Mutations in an antibody Fv against a phage ABA sandwich domain-containing protein

The Fv covers a surface of this phage protein formed by β-strands and neighbouring helices. All structures and binding effects here are computed, not measured.

Target sequence: MTEQQIIKTLATEVMGWRWIYHVELDLWGWHSPDEFRKGWNPLENIADAWMIVEKFKNGDPILRAKFAVLLPVIIYEIEPKDICKAAMKVVAEHYGN

Starting Fv: VH: QVQLVQSGAEVKKPGSSVKVSCKASGGSISSLAISWVRQAPGQGLEWMGWILQKYGLKNYAQKFQGRVIITADESSNTAYMELNSLKSEDTAVYYCAKLEHEEYGGYVQMEPGLLDIWGQGTMVTVSS VL: DIVLTQTPLSLPVSLGDQASISCRSSQSLLDSNGETFLHWYLQKPGQSPKLLIYKVSNRFSGVPDRFSGSGSGTDFTLKISRVEAEDLGVYFCSQGDEDGTVTFGAGTKLELK

This is the structural model for those sequences.
């Protein structure tokens, strides 16, 4: 998968966001009922990646547990790509089958 | 009711280009998202790209990137698909189809994969 | 990339039979909002494709109620309760993304025995 495909999968399958065109800003971005977000990159930006962590934290307890065990144990060793990789693995195991 | 009427069949030589037209009636071409899909003889459907001229939006399938040019002309109410550097493998029926989209609150949202109105098709034969 | 696998590729029937056509996705098509953008088209001989079913189970305008769609995740089914002559042709499943990209299955030809 390319990085763009990973970001798209995480935005749609984990965050439940829709890819939408914003007329006034003249650009594409991610839309939820309350927000429009451009340039979301959880592979490189820890704040963006942490939105994935929060989504699992507040979601289904089984998926939360599956996600948590895939992360590095030591908190300061957790990188944006570790979060994305764990999330992608949960998506593949839960939705792909 | 929106209707899409395409140009007639064409016979082309390898290495040349073809430009297929898709004329809309019952609506403005600029306000329609027009998608292009082809079908080789006895084969399935293959998406090529789309245009929504009102906002200057286009998207091309990676396979055709660099060979396909999709445009729309408001004055003739017609969309065009141009395919360059033709090969025998490009022999197919070429369809235009309306891709559903919604406009609201300063946003444009494509309805994923929803092609509700199709043109009659244009046969393009590439032979030496 | 998402691959849609249709089975069977050819489905011989007699008029009045039930028919069942399968479409399987290489990845789940269920998003976290509960939406699934899986559609069905019918291409009658010599004609362009026409939309039949959208979002798994919704019949498009003018489609007879003998057509029904079902499924979730990776497995989807189109059923025809009583096949009529006008139902013969090739059935395609499709899926799409919000950037307007479209993927089609290879098709299932519904034909007389």
């Amino acid at each position: 998968m390319t990085e763009q495909q990973i970001i798209k999968t995480l935005a749609t399958e984990v965050m439940g966001w829709r890819w939408i065109y914003h007329v006034e800003l003249d650009l594409w971005g991610w839309h939820s009922p309350d927000e429009f977000r451009k340039g979301w990159n959880p592979l490189e930006n820890i704040a963006d990646a942490w939105m994935i962590v929060e989504k699992f934290k507040n979601g289904d307890p089984i998926l939360r547990a599956k996600f948590a065990v895939l992360l590095p144990v030591i908190i300061y060793e957790i990188e944006p790509k570790d979060i994305c990789k764990a999330a992608m693995k949960v998506v593949a195991e839960h939705y792909g089958n | 009711q929106v209707q899409l009427v395409q140009s007639g069949a064409e016979v082309k030589k390898p290495g040349s280009s073809v430009k297929v037209s898709c004329k809309a009636s019952g609506g403005s071409i600029s306000s329609l998202a027009i998608s292009w899909v082809r079908q080789a003889p006895g084969q399935g459907l293959e998406w090529m790209g789309w245009i929504l001229q009102k906002y200057g939006l286009k998207n091309y399938a990676q396979k055709f990137q660099g060979r396909v040019i999709i445009t729309a002309d408001e004055s003739s109410n017609t969309a065009y698909m141009e395919l360059n550097s033709l090969k025998s493998e490009d022999t197919a029926v070429y369809y235009c189809a309306k891709l559903e989209h919604e406009e609201y609150g300063g946003y444009v949202q494509m309805e994923p994969g929803l092609l509700d109105i199709w043109g009659q098709g244009t046969m393009v034969t590439v032979s030496s | 990339d998402i691959v849609l696998t249709q089975t069977p590729l050819s489905l011989p029937v007699s008029l009045g039979d039930q028919a069942s056509i399968s479409c399987r996705s290489s990845q789940s098509l269920l998003d976290s909002n509960g939406e699934t953008f899986l559609h069905w088209y019918l291409q009658k001989p010599g004609q362009s494709p026409k939309l039949l079913i959208y979002k798994v189970s919704n019949r498009f305008s003018g489609v007879p109620d003998r057509f029904s769609g079902s499924g979730s995740g990776t497995d989807f089914t189109l059923k025809i309760s009583r096949v009529e002559a006008e139902d013969l042709g090739v059935y395609f499943c499709s899926q799409g993304d919000e950037d307007g990209t479209v993927t089609f299955g290879a098709g299932t030809k519904l034909e007389l025995k």

H: and L: mark the heavy and light chains, each numbered sequentially; unprefixed residues belong to the target. Each mutant is compared with the baseline, the best design so far.

The first mutant changes L to F at position H:57, Y to F at H:107 and Q to S at H:109. H:L57 rests against Y21, H:Y107 against I20, H22, H31 and F36, and H:Q109 against R18 and I20. Predicted affinity falls sharply. No reliable pose emerges, leaving the cause unresolved.

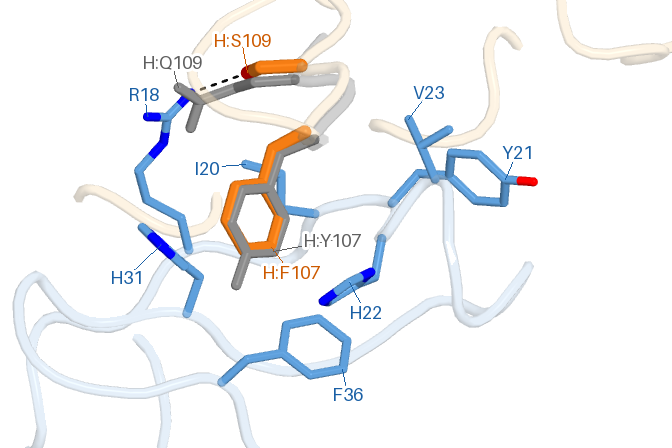
Y to F at H:107 and Q to S at H:109 near R18, I20 and H22, with old side chains gray, new ones orange and target residues blue. The close-ups each come from a single predicted structure, whose polar contacts are dashed; a bond that most other predictions lack is treated as absent in the text.

Next come Y to F at H:55, L to Y at H:57 and Y to I at H:104. The first two original residues share Y21, H:Y55 also meets V23, and H:Y104 grazes I20 and H31. The predicted effect is strongly negative, with no dependable placement to interpret.

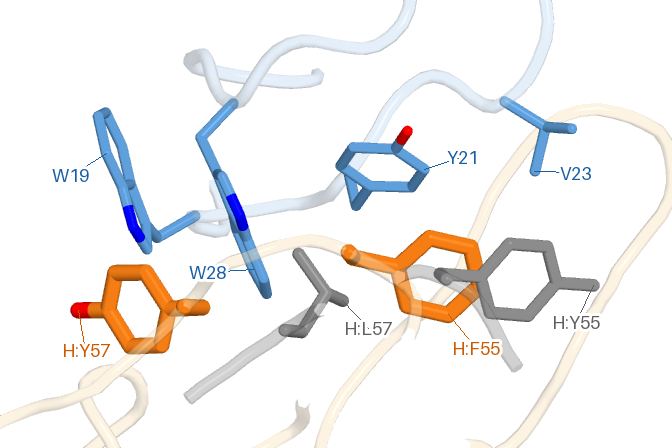
Y to F at H:55 and L to Y at H:57 beside Y21 and V23.

The same positions then take Y to N at H:55, L to F at H:57 and Y to V at H:104. This mutant scores far below the baseline. Its pose is uncertain, though the mutants so far share an aromatic at H:57, which may crowd Y21.

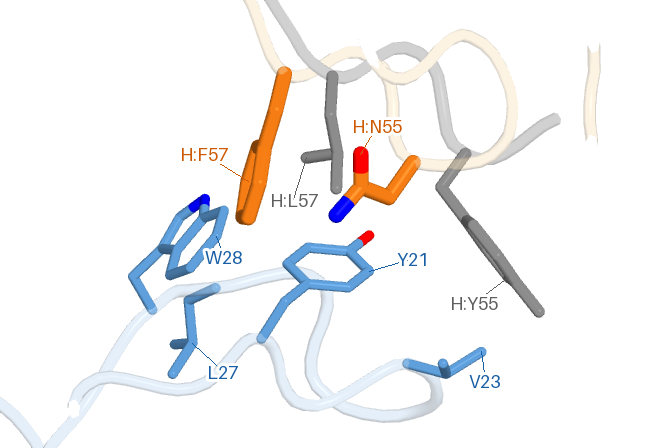
Y to N at H:55 and L to F at H:57, overlaid on the earlier pose near Y21 and V23.

In CDR-L1, D to H at L:31 accompanies S to A at L:32. The aspartate skims T12 and E13; the serine hydrogen-bonds to the T12 and G16 backbone. The modelled interface improves, and both mutations are kept. L:H31 lies against T12, G16, W17 and R18 and bonds to the W17 backbone, while L:A32 makes a main-chain bond with T12 and contacts E13 and V14. Removing an acid near E13 may also help.

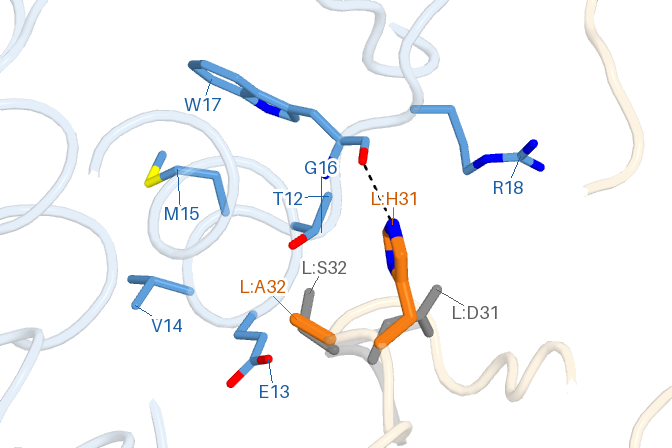
D to H at L:31 and S to A at L:32 along T12 to R18.

The next mutant combines Y to M at H:55, E to Y at L:98 and D to A at L:99. H:Y55 covers Y21 and V23, L:E98 forms a salt bridge with R18 and bonds to the W19 backbone, and L:D99 brushes W19. Predicted affinity falls steeply. Without a trustworthy pose, the loss cannot be assigned.

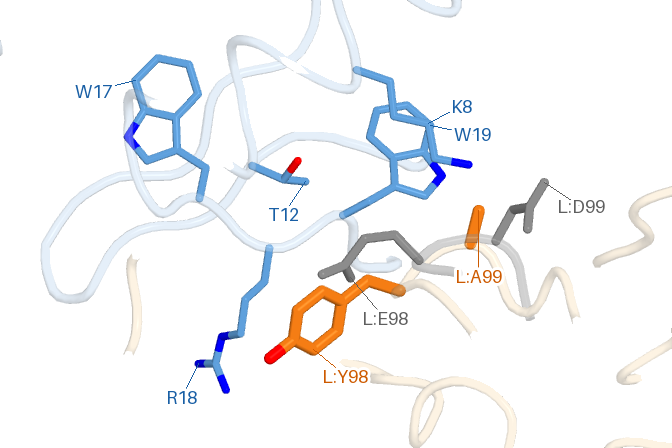
E to Y at L:98 and D to A at L:99 near R18 and W19.

Another changes L to Y at H:57, L to W at L:30 and E to Q at L:98. The leucines contact Y21 and W28, and marginally E13, respectively; the glutamate pairs with R18. The predicted effect is negative. L:W30 reaches Y95 and L:Q98 still hydrogen-bonds to R18, but H:Y57 loses Y21 and H:W50 leaves W28, suggesting a poorer fit against these rings.

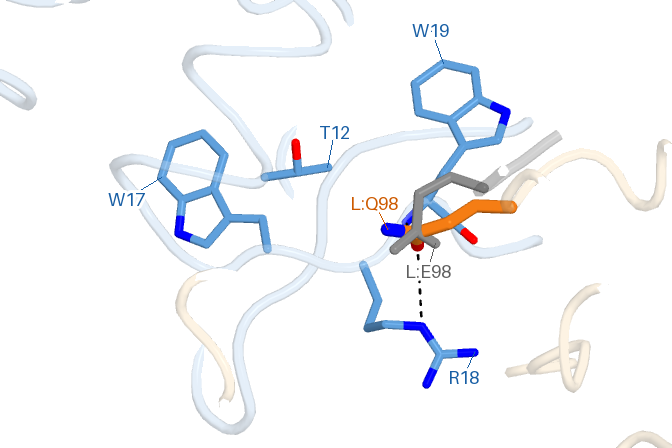
E to Q at L:98 beside R18 and W19.

F to S at L:37, D to S at L:97 and D to H at L:99 replace a contact with R18, a salt bridge with K8 and a faint touch on W19. The modelled interface deteriorates severely. No pose is reliable, although losing the charge partner of K8 is a plausible contributor.

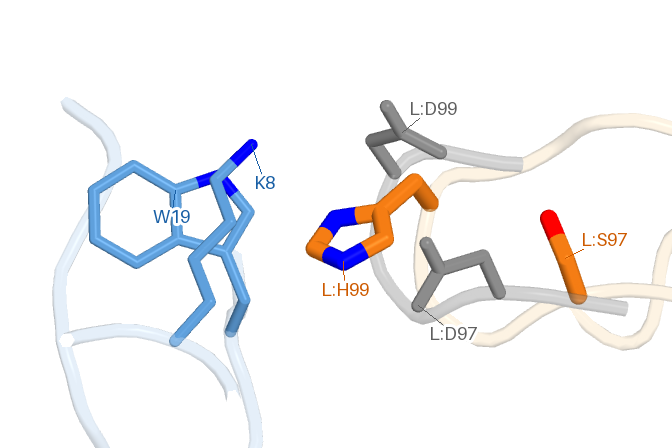
D to S at L:97 and D to H at L:99 near K8 and W19.

Y to D at H:104 and Y to V at H:107 alter the tyrosines facing I20 and H31, while S to T at L:28 alters a contact with Y95. The mutant scores below the baseline. L:T28 gains a bond to the Y95 backbone, but H:D104 makes no lasting contact and H:V107 retains only I20. Valine is probably too short to reach the histidines.

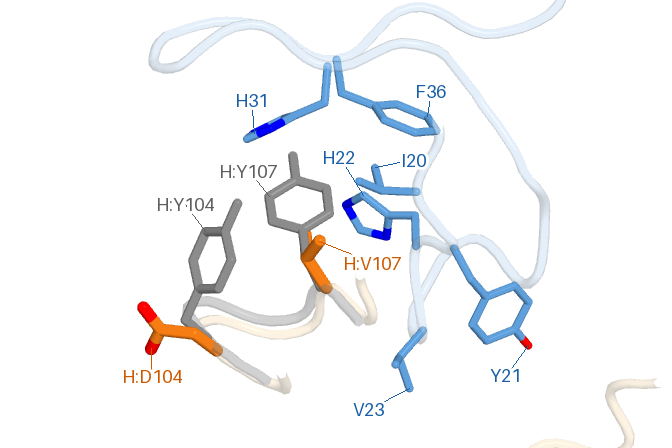
Y to D at H:104 and Y to V at H:107 near I20, H22 and H31.

L to S at H:57, Y to F at H:107 and H to F at L:31 follow. The original residues contact Y21 and W28, the patch around I20, and the stretch around W17, respectively. Predicted affinity falls a long way. The pose is unresolved, but phenylalanine cannot reproduce the histidine's hydrogen bond, and serine offers little nonpolar surface.

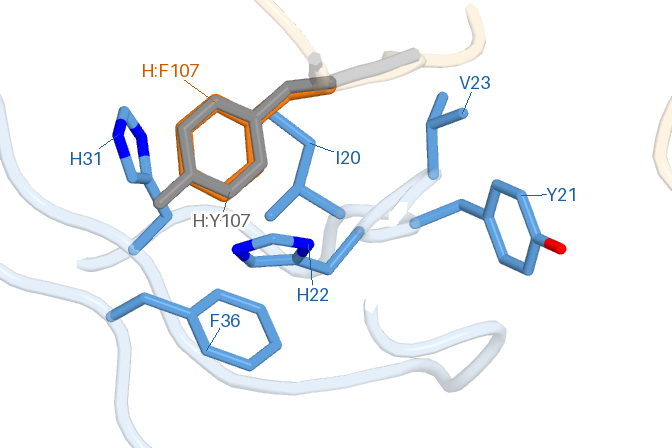
Y to F at H:107 near I20, H22, H31 and F36.

Y to Q at H:104, P to K at H:112 and N to M at L:33 replace light contacts with I20, H31 and R18, and a firmer one with G16. The modelled interface deteriorates. Neither new heavy-chain residue engages steadily, and L:M33 only grazes R18. Salt bridges appear elsewhere but apparently do not offset losses that include the bond from H:M110 to R18.

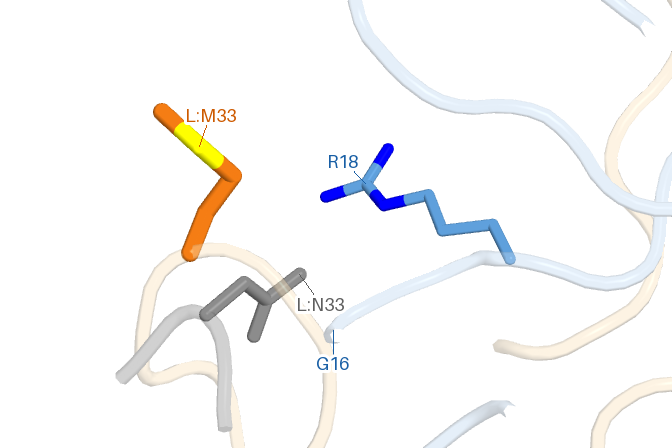
N to M at L:33 near G16 and R18.

The next combination is Y to L at H:107, N to Y at L:33 and E to L at L:98, at residues contacting the I20 patch, G16, and R18 and W19, respectively. Predicted affinity rises, and all three are carried forward. The pose shifts: H:L107 keeps I20, H22 and H31, while L:L98 nestles against K8, W19 and W30. L:Y33 contacts T12 and R18, forms a main-chain bond with E13 and takes over the bond to the W19 backbone. Added nonpolar contact and a new hydrogen bond from H:Q109 to R18 may compensate for the lost salt bridge.

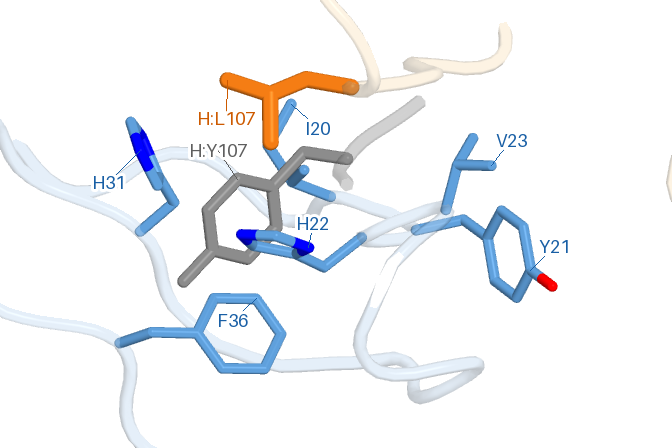
Y to L at H:107 near I20, H22 and H31.

Y to F at H:55, G to L at H:106 and Q to Y at L:27 come next. The tyrosine covers Y21 and V23, the glycine pairs with the V23 backbone, and the glutamine skims M1, T2 and Q5. The predicted effect is positive, and this becomes the baseline. H:F55 retains V23, L:Y27 settles against T2, and H:L106 keeps the backbone bond while adding contact with V23 and E24. The extra buried surface plausibly contributes.

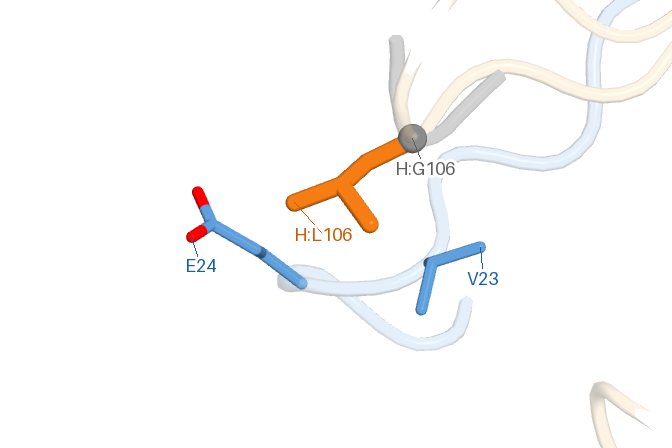
G to L at H:106 beside V23 and E24.

A further mutant changes Y to W at H:104, Y to F at L:27 and L to Y at L:30. H:Y104 has no stable partner, L:Y27 touches T2, and L:L30 rests on Q5 and K8. It scores below the baseline. H:W104 brushes I20, L:F27 moves to Q5, and L:Y30 keeps the leucine's partners, so the contacts give no clear explanation.

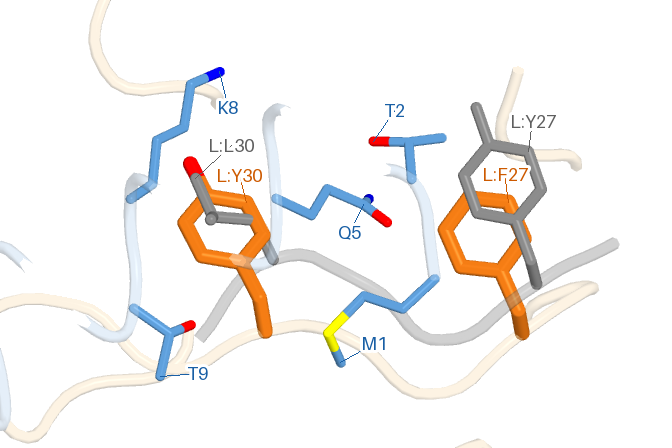
Y to F at L:27 and L to Y at L:30 near T2, Q5 and K8.

L to I at L:29, which skims M1 and Q5, is paired with L to Y at L:30, beside Q5 and K8. Predicted affinity falls. L:I29 disengages, and L:Y30 only grazes M1, Q5 and T9. A bulky ring at L:30 may suit this helix less well than leucine.

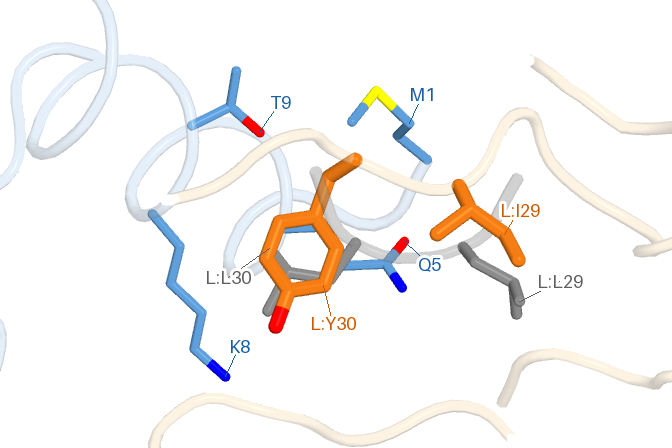
L to I at L:29 and L to Y at L:30 near M1, Q5 and T9.

L to N at H:57, Y to F at L:27 and G to F at L:34 affect contacts with Y21 and W28, with T2, and a backbone bond with E13, respectively. The modelled interface deteriorates markedly. In a shifted pose, H:N57 hydrogen-bonds to Y21 but loses W28, L:F27 disengages, and L:F34 trades the E13 bond for contact with T12. The loop may need glycine's flexibility.

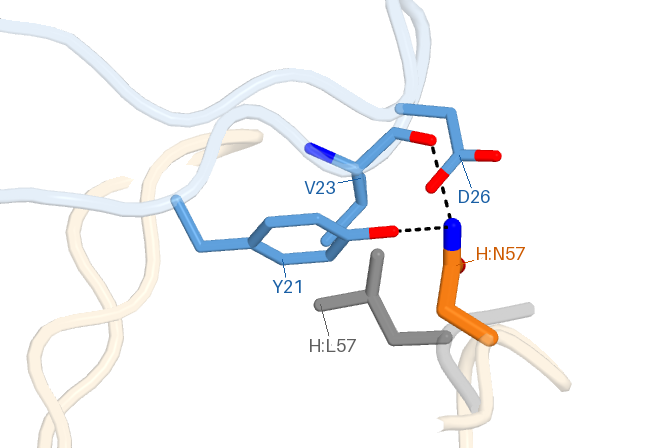
L to N at H:57 near Y21 and V23, with the earlier binder overlaid on the new pose.

The best design carries H:F55, H:L106, H:L107, L:Y27, L:H31, L:A32, L:Y33 and L:L98. It scores far above the start, with a confidently predicted interface.

Final Fv: VH: QVQLVQSGAEVKKPGSSVKVSCKASGGSISSLAISWVRQAPGQGLEWMGWILQKFGLKNYAQKFQGRVIITADESSNTAYMELNSLKSEDTAVYYCAKLEHEEYGLLVQMEPGLLDIWGQGTMVTVSS VL: DIVLTQTPLSLPVSLGDQASISCRSSYSLLHAYGETFLHWYLQKPGQSPKLLIYKVSNRFSGVPDRFSGSGSGTDFTLKISRVEAEDLGVYFCSQGDLDGTVTFGAGTKLELK

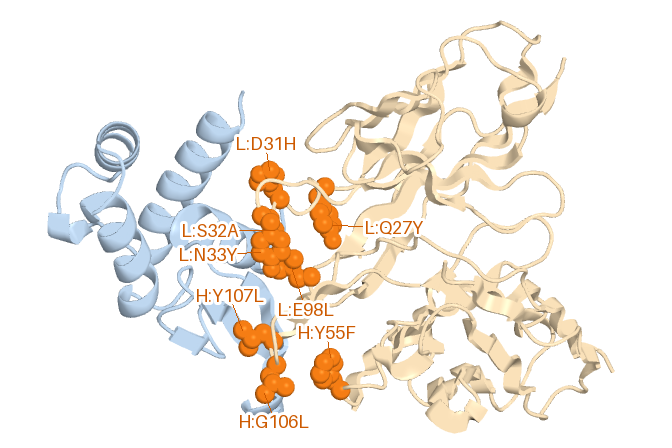
The final complex, with the target pale blue, the binder pale orange and mutated side chains as orange spheres.

The predictions favor backbone pairing of H:106 and H:108 with V23 and Y21, surrounded by nonpolar side chains: leucine at H:106, H:107 and H:57, and phenylalanine at H:55. On the light chain, they favor leucine at L:98 against W19 and W30, an acid at L:97 for K8, and tyrosine at L:33 to bond with the W19 backbone. L:Y27, L:L30, L:H31, L:A32 and L:G34 line the N-terminal helix and its approach. They disfavor aromatic or polar replacements at H:57, valine or phenylalanine at H:107, rings at L:30 or L:34, and phenylalanine at L:27 or L:31. Because mutations are always combined, these single-position preferences remain inferences.